Side-chain choices in a minibinder for a bacterial XRE family regulator

The site on this bacterial XRE family transcriptional regulator posed a mixed chemical problem. Its helices displayed aromatic and aliphatic side chains among acidic and basic ones, so a binder had to cover oily surface while leaving the neighbouring charges with either water or a partner.

Target sequence: MASAFGARLRRLREAKKLTLQQVADAVGCTKAYIWELEMKEGQRPTAERVQALAKVLGVTMEDIMGEPMPSVPDASPEDVIFFRTYAGMTEDEKDRVRKTLKIIFPDKELPESKG

Starting sequence of the 72-residue binder: ESELLRVIRGAVDPVQNEKFYRWIRLYDGGDPRAAARIRPKPASARLFFRFLQLVAAEPEAELARTLREYFQ

The predicted pose of the binder on its target:
Amino acid sequence: MASAFGARLRRLREAKKLTLQQVADAVGCTKAYIWELEMKEGQRPTAERVQALAKVLGVTMEDIMGEPMPSVPDASPEDVIFFRTYAGMTEDEKDRVRKTLKIIFPDKELPESKG
Amino acid sequence: ESELLRVIRGAVDPVQNEKFYRWIRLYDGGDPRAAARIRPKPASARLFFRFLQLVAAEPEAELARTLREYFQ
């Protein structure tokens, strides 16, 4: 089953009438890697890779990562990837992030975990 | 030295760290639009993205060991 990211990637690639090989060549990776991004769940591409894909497909980071952020047209690609990554984490994963941040930087306010 | 430990040590810009803490607080507090307005520097956002990936993947015992090592 394709992830939501993979389904968007495929839709955008097909809209531009690009083959898997053409996208791979433009990004600098293998056709197999692009196929895995489109068709497999659990893929974790780097921020740089997602930015390169967005550039090749002629879309914003918001378009390729999902719903655009409203009223924020200059959000960096890295902001979008961070936002979508955190939003997609399970509550247990988010709890680990919050606890880890609290331990590392104890003078910062963070939401209490549900637990 | 684990990659998580290197990422934690590399994320020491107090101004950028405050932006990520504020983002998480706002998002978890039910105001994702306010969170989306916070704009860290791209290099810091890349570090925090990697931090999320690593913390999500790390077994809890290894995460605890890494945090103990960080404070030595």

All structures and binding outcomes here were computed, not measured. Each candidate was made from the best design so far, the incumbent, and compared with it.

The first candidate carried Trp23Phe, and its engagement with the target was predicted to intensify. From binder helix 2, either ring lay against target Phe82, Phe83 and Tyr86. With phenylalanine, binder Tyr27 and Ala36 also reached target Phe83, and Ala36 met target Pro70, suggesting that the smaller ring let its neighbours settle closer. This candidate became the incumbent.

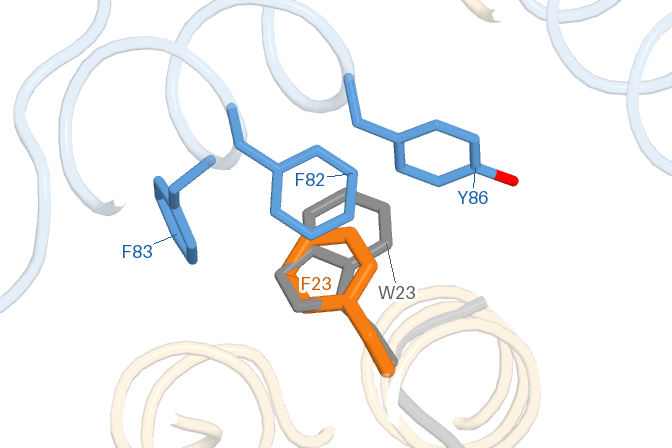
Trp23Phe is shown with the old side chain in gray, the new one in orange, and target Phe82, Phe83 and Tyr86 in blue. The close-ups each come from a single predicted structure, whose polar contacts are dashed; the text goes by what most predictions agree on, which may be fewer bonds.

Predicted binding by Arg50Pro/Glu60Asp trailed far behind that of the incumbent. Binder Arg50 had rested against target Arg44 despite their like charges, while Glu60 only grazed target Arg96. The variant could not be placed reliably. Proline lacks a backbone amide hydrogen and may have disrupted helix 4, although neither mutation was tested alone.

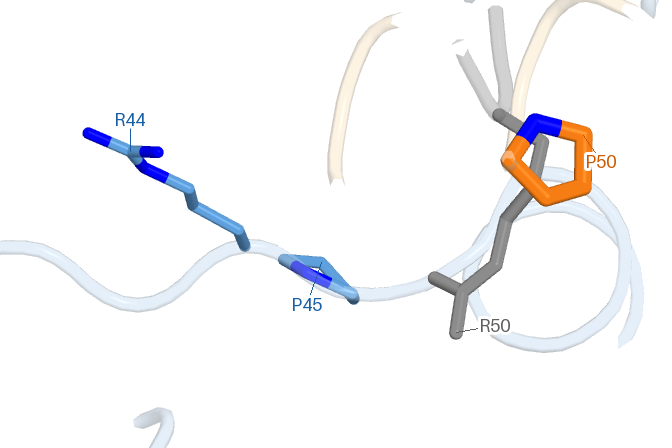
Arg50Pro is shown near target Arg44 and Pro45.

The computed affinity of Pro14Asn/Val55Glu came out behind the incumbent's. Binder Val55, in helix 4, had nestled against target Arg96, Val97 and Thr100, its backbone hydrogen-bonded to Arg96. Glutamate merely brushed Thr100, and the binder shifted. In helix 2, Asn14 added a faint touch on target Phe105 where proline had no lasting contact. A charge in valine's largely nonpolar niche seemed the likelier problem.

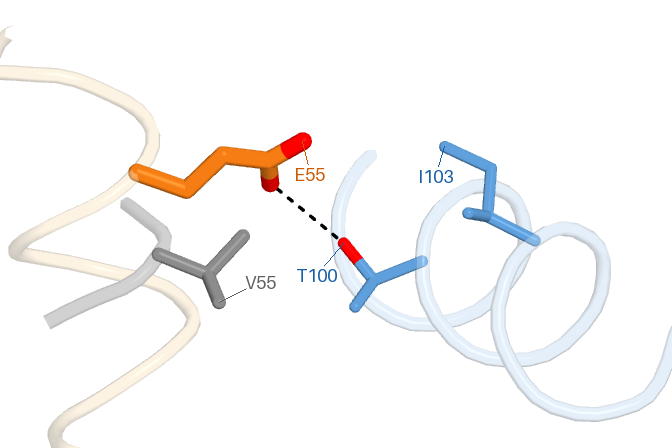
Val55Glu is shown with target Thr100 and Ile103, the old binder superimposed on the new pose.

With Arg39His/Val55Asn, engagement was predicted to fade. Binder Arg39, in a loop, had formed a salt bridge with target Asp79, hydrogen-bonded to the Pro73 backbone and touched Ala75. The shorter, mostly neutral histidine simply leaned on Asp79. Binder Asn55 kept only a glancing contact with target Arg96. Either the lost charge pair or the lost valine packing could have been responsible.

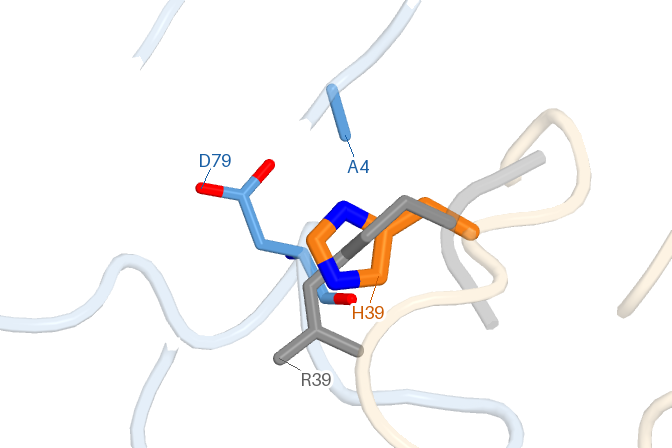
Arg39His is shown with target Ala4 and Asp79, the old binder superimposed on the new pose.

Modelled binding by Glu18Gly/Asp28Ile fell far short of the incumbent's. In helix 2, binder Glu18 had hardly reached target Lys108, whereas Asp28 had made a hydrogen bond to target Tyr86 and a salt bridge with Arg98. Isoleucine can make neither, and glycine tends to loosen helices. Both may have mattered, but no trustworthy bound arrangement emerged to inspect.

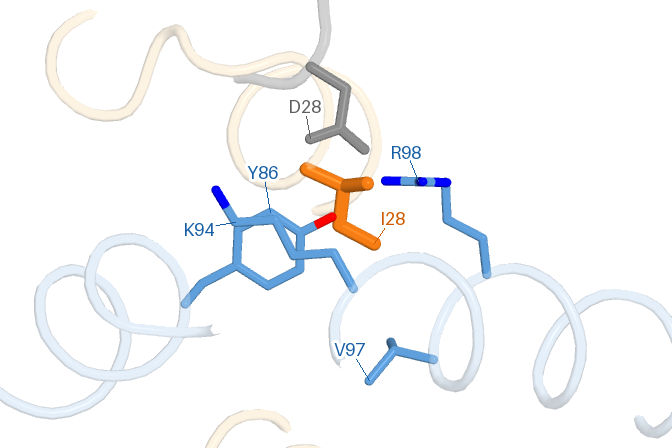
Asp28Ile is shown with target Tyr86, Lys94, Val97 and Arg98, the variant overlaid on the earlier design's pose.

For Phe51Ala, predicted affinity came out below that of the incumbent. The ring had extended from binder helix 4 to target Leu101 and Ile104, and alanine made no persistent contact. Other contacts rearranged, including new hydrogen bonds from binder Tyr21 and Arg39 to the target backbone, but these apparently did not repay the lost hydrophobic burial.

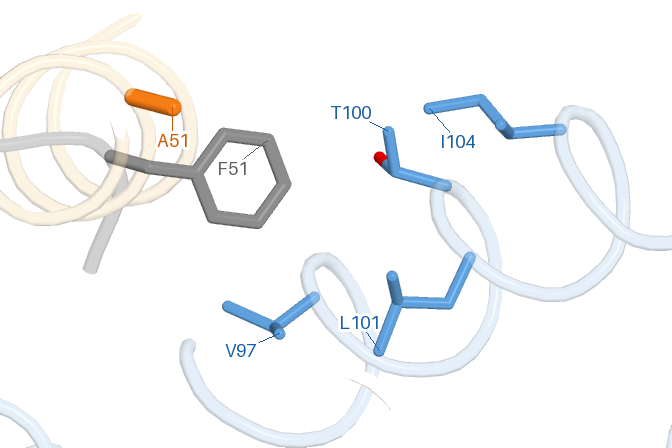
Phe51Ala is shown with target Val97, Thr100, Leu101 and Ile104.

The Phe23Leu variant's engagement was expected to fade sharply. Binder Phe23 had sat against target Phe82, Phe83 and Tyr86, and with leucine the binder found no dependable placement. Because this mutation came alone, it suggested that hydrophobicity was insufficient here: a flat ring probably fitted the aromatic cluster in a way that a branched chain could not.

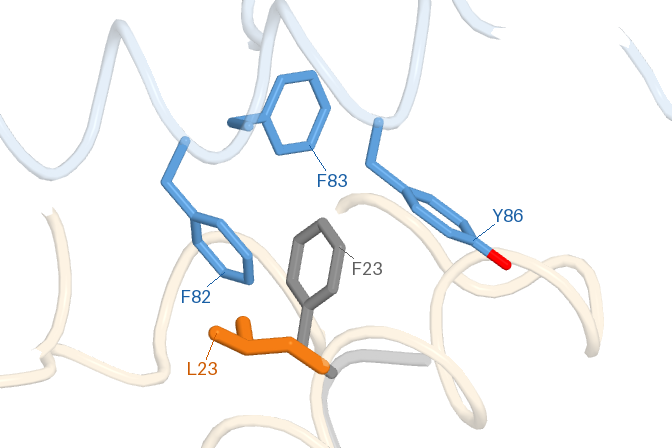
Phe23Leu is shown with target Phe82, Phe83 and Tyr86, the variant overlaid on the earlier design's pose.

Predicted binding by Pro40Phe/Phe49Thr surpassed that of the incumbent. Binder Pro40, in a loop, had only skimmed target Asp79; phenylalanine made a backbone hydrogen bond to it and lay against target Phe82. In helix 4, binder Phe49 had touched target Thr46, Ala47, Ile81 and Thr85, of which threonine kept only Thr85. The new loop contacts may have outweighed that loss, or the smaller residue may itself have helped. Both mutations were carried forward.

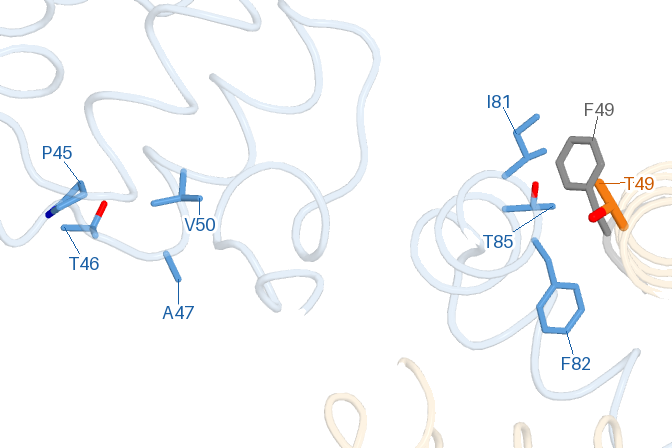
Phe49Thr is shown with target Pro45, Thr46, Ala47, Val50, Ile81, Phe82 and Thr85.

The computed affinity of Val55Leu/Glu58Leu came out about even with that of the new incumbent, which stayed. Both binder positions kept their backbone hydrogen bonds to target Arg96, bonds that need no particular side chain. Leu55 met target Val97 and Thr100, where valine had met Arg96 and Val97. Unlike the earlier polar replacements, leucine seemed to preserve useful packing.

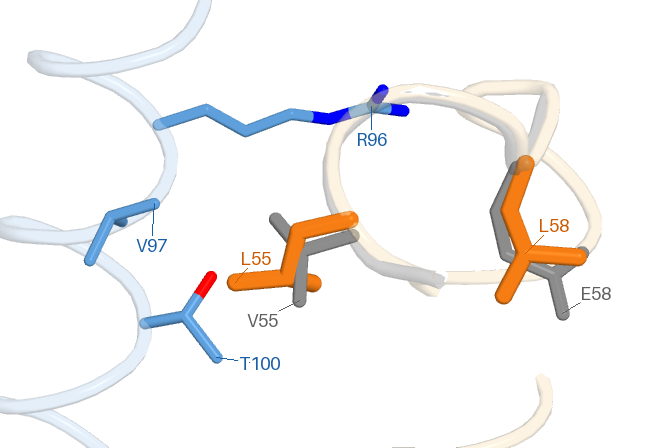
Val55Leu/Glu58Leu is shown with target Arg96, Val97 and Thr100, the old binder superimposed on the new pose.

With Arg25Glu/Phe40Tyr, engagement was predicted to remain steady, and the pair was not adopted. Binder position 25, in helix 2, lost its hydrogen bond to the backbone of target Glu109 but still touched Pro111. Binder Tyr40 reproduced phenylalanine's contacts with target Asp79 and Phe82, so either ring appeared to serve.

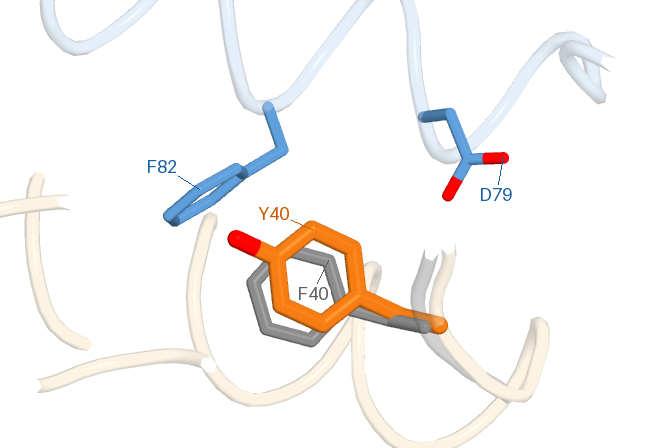
Phe40Tyr is shown beside target Asp79 and Phe82.

Modelled binding by Arg25Pro/Leu67Gly trailed that of the incumbent. Binder Leu67, in helix 5, had covered target Thr100, Ile103 and Ile104, and glycine held none of them. Binder Pro25 still touched target Pro111 but lacked the hydrogen bond to Glu109. The previous candidate had tolerated losing that bond, so the missing leucine or destabilized helices offered better explanations.

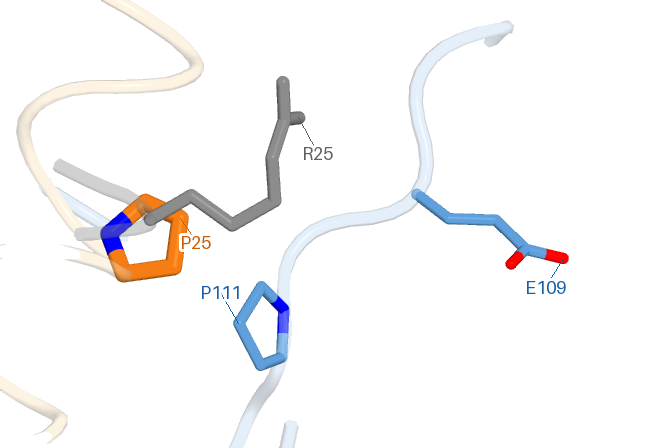
Arg25Pro is shown beside target Glu109 and Pro111.

Set against the incumbent, the predicted affinity of Ile24Val/Ala36Leu came out roughly level, and neither mutation was kept. In helix 2, binder Val24 retained target Tyr86 and Arg98 while exchanging Leu110 for Leu101. In helix 3, binder Leu36 met target Met69, Pro70 and Phe83, just as alanine had. Both positions seemed to allow some latitude in nonpolar size.

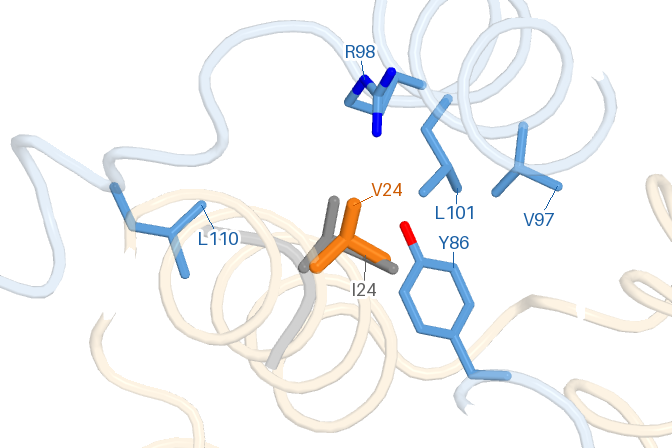
Ile24Val is shown with target Tyr86, Val97, Arg98, Leu101 and Leu110.

The Phe20Asp/Arg39Ala variant's engagement was expected to weaken greatly. Binder Phe20, in helix 2, had spanned target Phe82 and Leu101, while aspartate found no stable partner. Binder Ala39 gave up arginine's salt bridge with target Asp79 and its contacts with Val72 and Ala75. The binder shifted, pulling Phe23 off target Phe83 and Tyr86. With a hydrophobic contact and a charge pair removed together, their costs could not be separated.

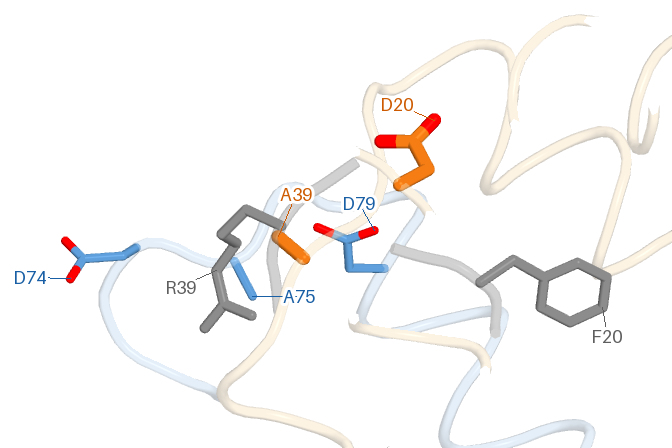
Phe20Asp/Arg39Ala is shown with target Asp74, Ala75 and Asp79, the old binder superimposed on the new pose.

Computed binding by Phe23Asp lagged far behind the incumbent's. Where the binder's ring had engaged target Phe82, Phe83 and Tyr86, aspartate scarcely reached Phe83. A short carboxylate covers little aromatic surface and is costly to strip of water, which supported the inference that position 23 needed a ring.

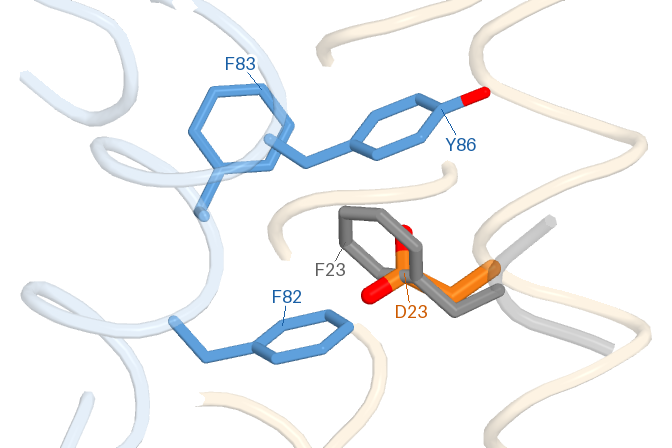
Phe23Asp is shown with target Phe82, Phe83 and Tyr86.

The modelled affinity of Arg33Glu/Leu52Phe came out about even, leaving the incumbent in place. In helix 4, binder Phe52 touched the same target residues as leucine: Phe82, Thr85, Tyr86, Met89 and Val97. In helix 3, binder position 33 traded target Pro70 for a marginal contact with Met69. The patch around position 52 apparently accepted either large hydrophobic residue.

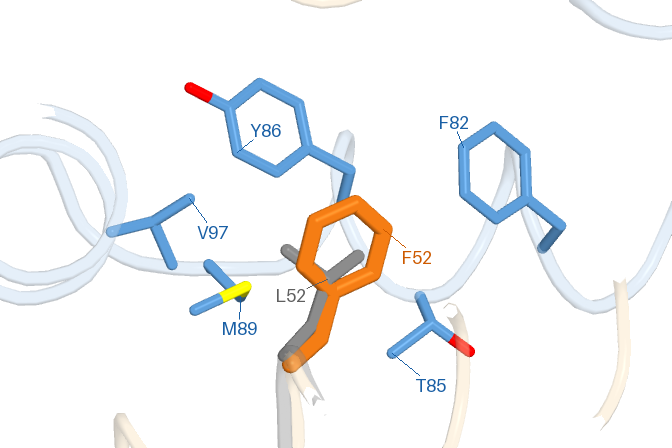
Leu52Phe is shown with target Phe82, Thr85, Tyr86, Met89 and Val97.

With Tyr21Ile/Phe71Leu, engagement was predicted to intensify. In helix 2, binder Ile21 kept tyrosine's contacts with target Phe105 and Lys108 and added Leu101 and Leu110. In helix 5, binder Leu71 touched target Ile103 as phenylalanine had. A closer aliphatic fit among the target's leucines was a plausible reason, though neither mutation was isolated. Both were kept.

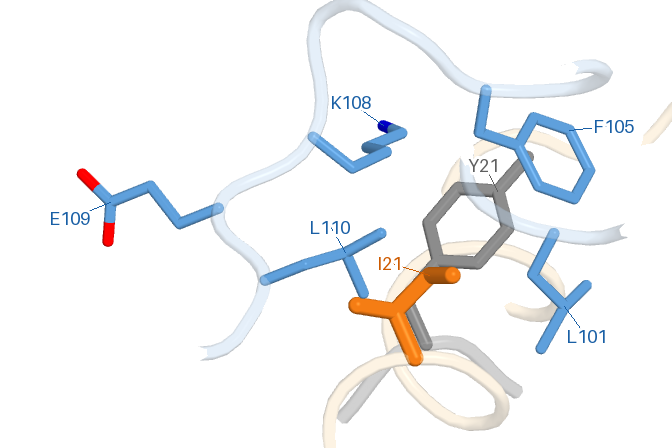
Tyr21Ile is shown with target Leu101, Phe105, Lys108, Glu109 and Leu110.

That candidate was the best overall. It differed from the start by Tyr21Ile/Trp23Phe/Pro40Phe/Phe49Thr/Phe71Leu and was predicted to bind far better, with a confidently modelled interface.

Final sequence: ESELLRVIRGAVDPVQNEKFIRFIRLYDGGDPRAAARIRFKPASARLFTRFLQLVAAEPEAELARTLREYLQ

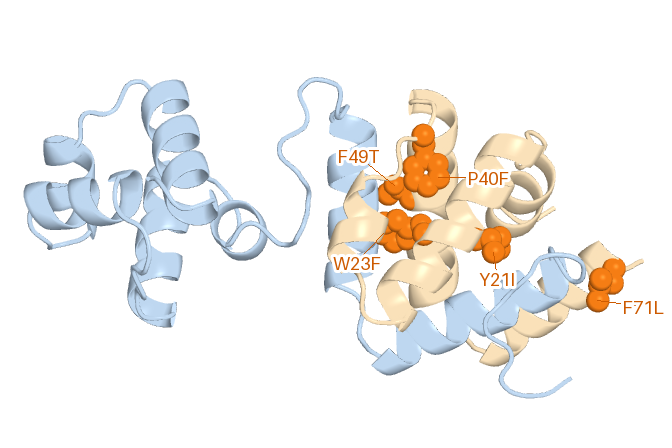
The final complex is shown with the target in pale blue, the binder in pale orange and the side chains that differ from the start as orange spheres.

The predictions favored a binder that covered the target's hydrophobic surface from Phe82 to Phe105, mainly with helices 2 and 4. Single mutations gave the clearest lessons. At binder position 23, phenylalanine beat tryptophan and far outdid leucine or aspartate, and at 51 it beat alanine. Paired mutations pointed less directly to rings at binder positions 20 and 40 against target Phe82, and to nonpolar side chains at binder positions 21, 24, 52, 55 and 67. Positions 49 and 71 did not appear to need rings, and extra bulk at 36, 52 or 55 brought no evident gain.

Around that core, the favored designs kept binder Asp28 paired with target Tyr86 and Arg98, binder Arg39 paired with target Asp79, and backbone hydrogen bonds to target Arg96. With the same caution about paired mutations, the predictions argued against breaking those charge pairs, putting polar residues at binder positions 20 or 55, or introducing proline or glycine within the contacting helices.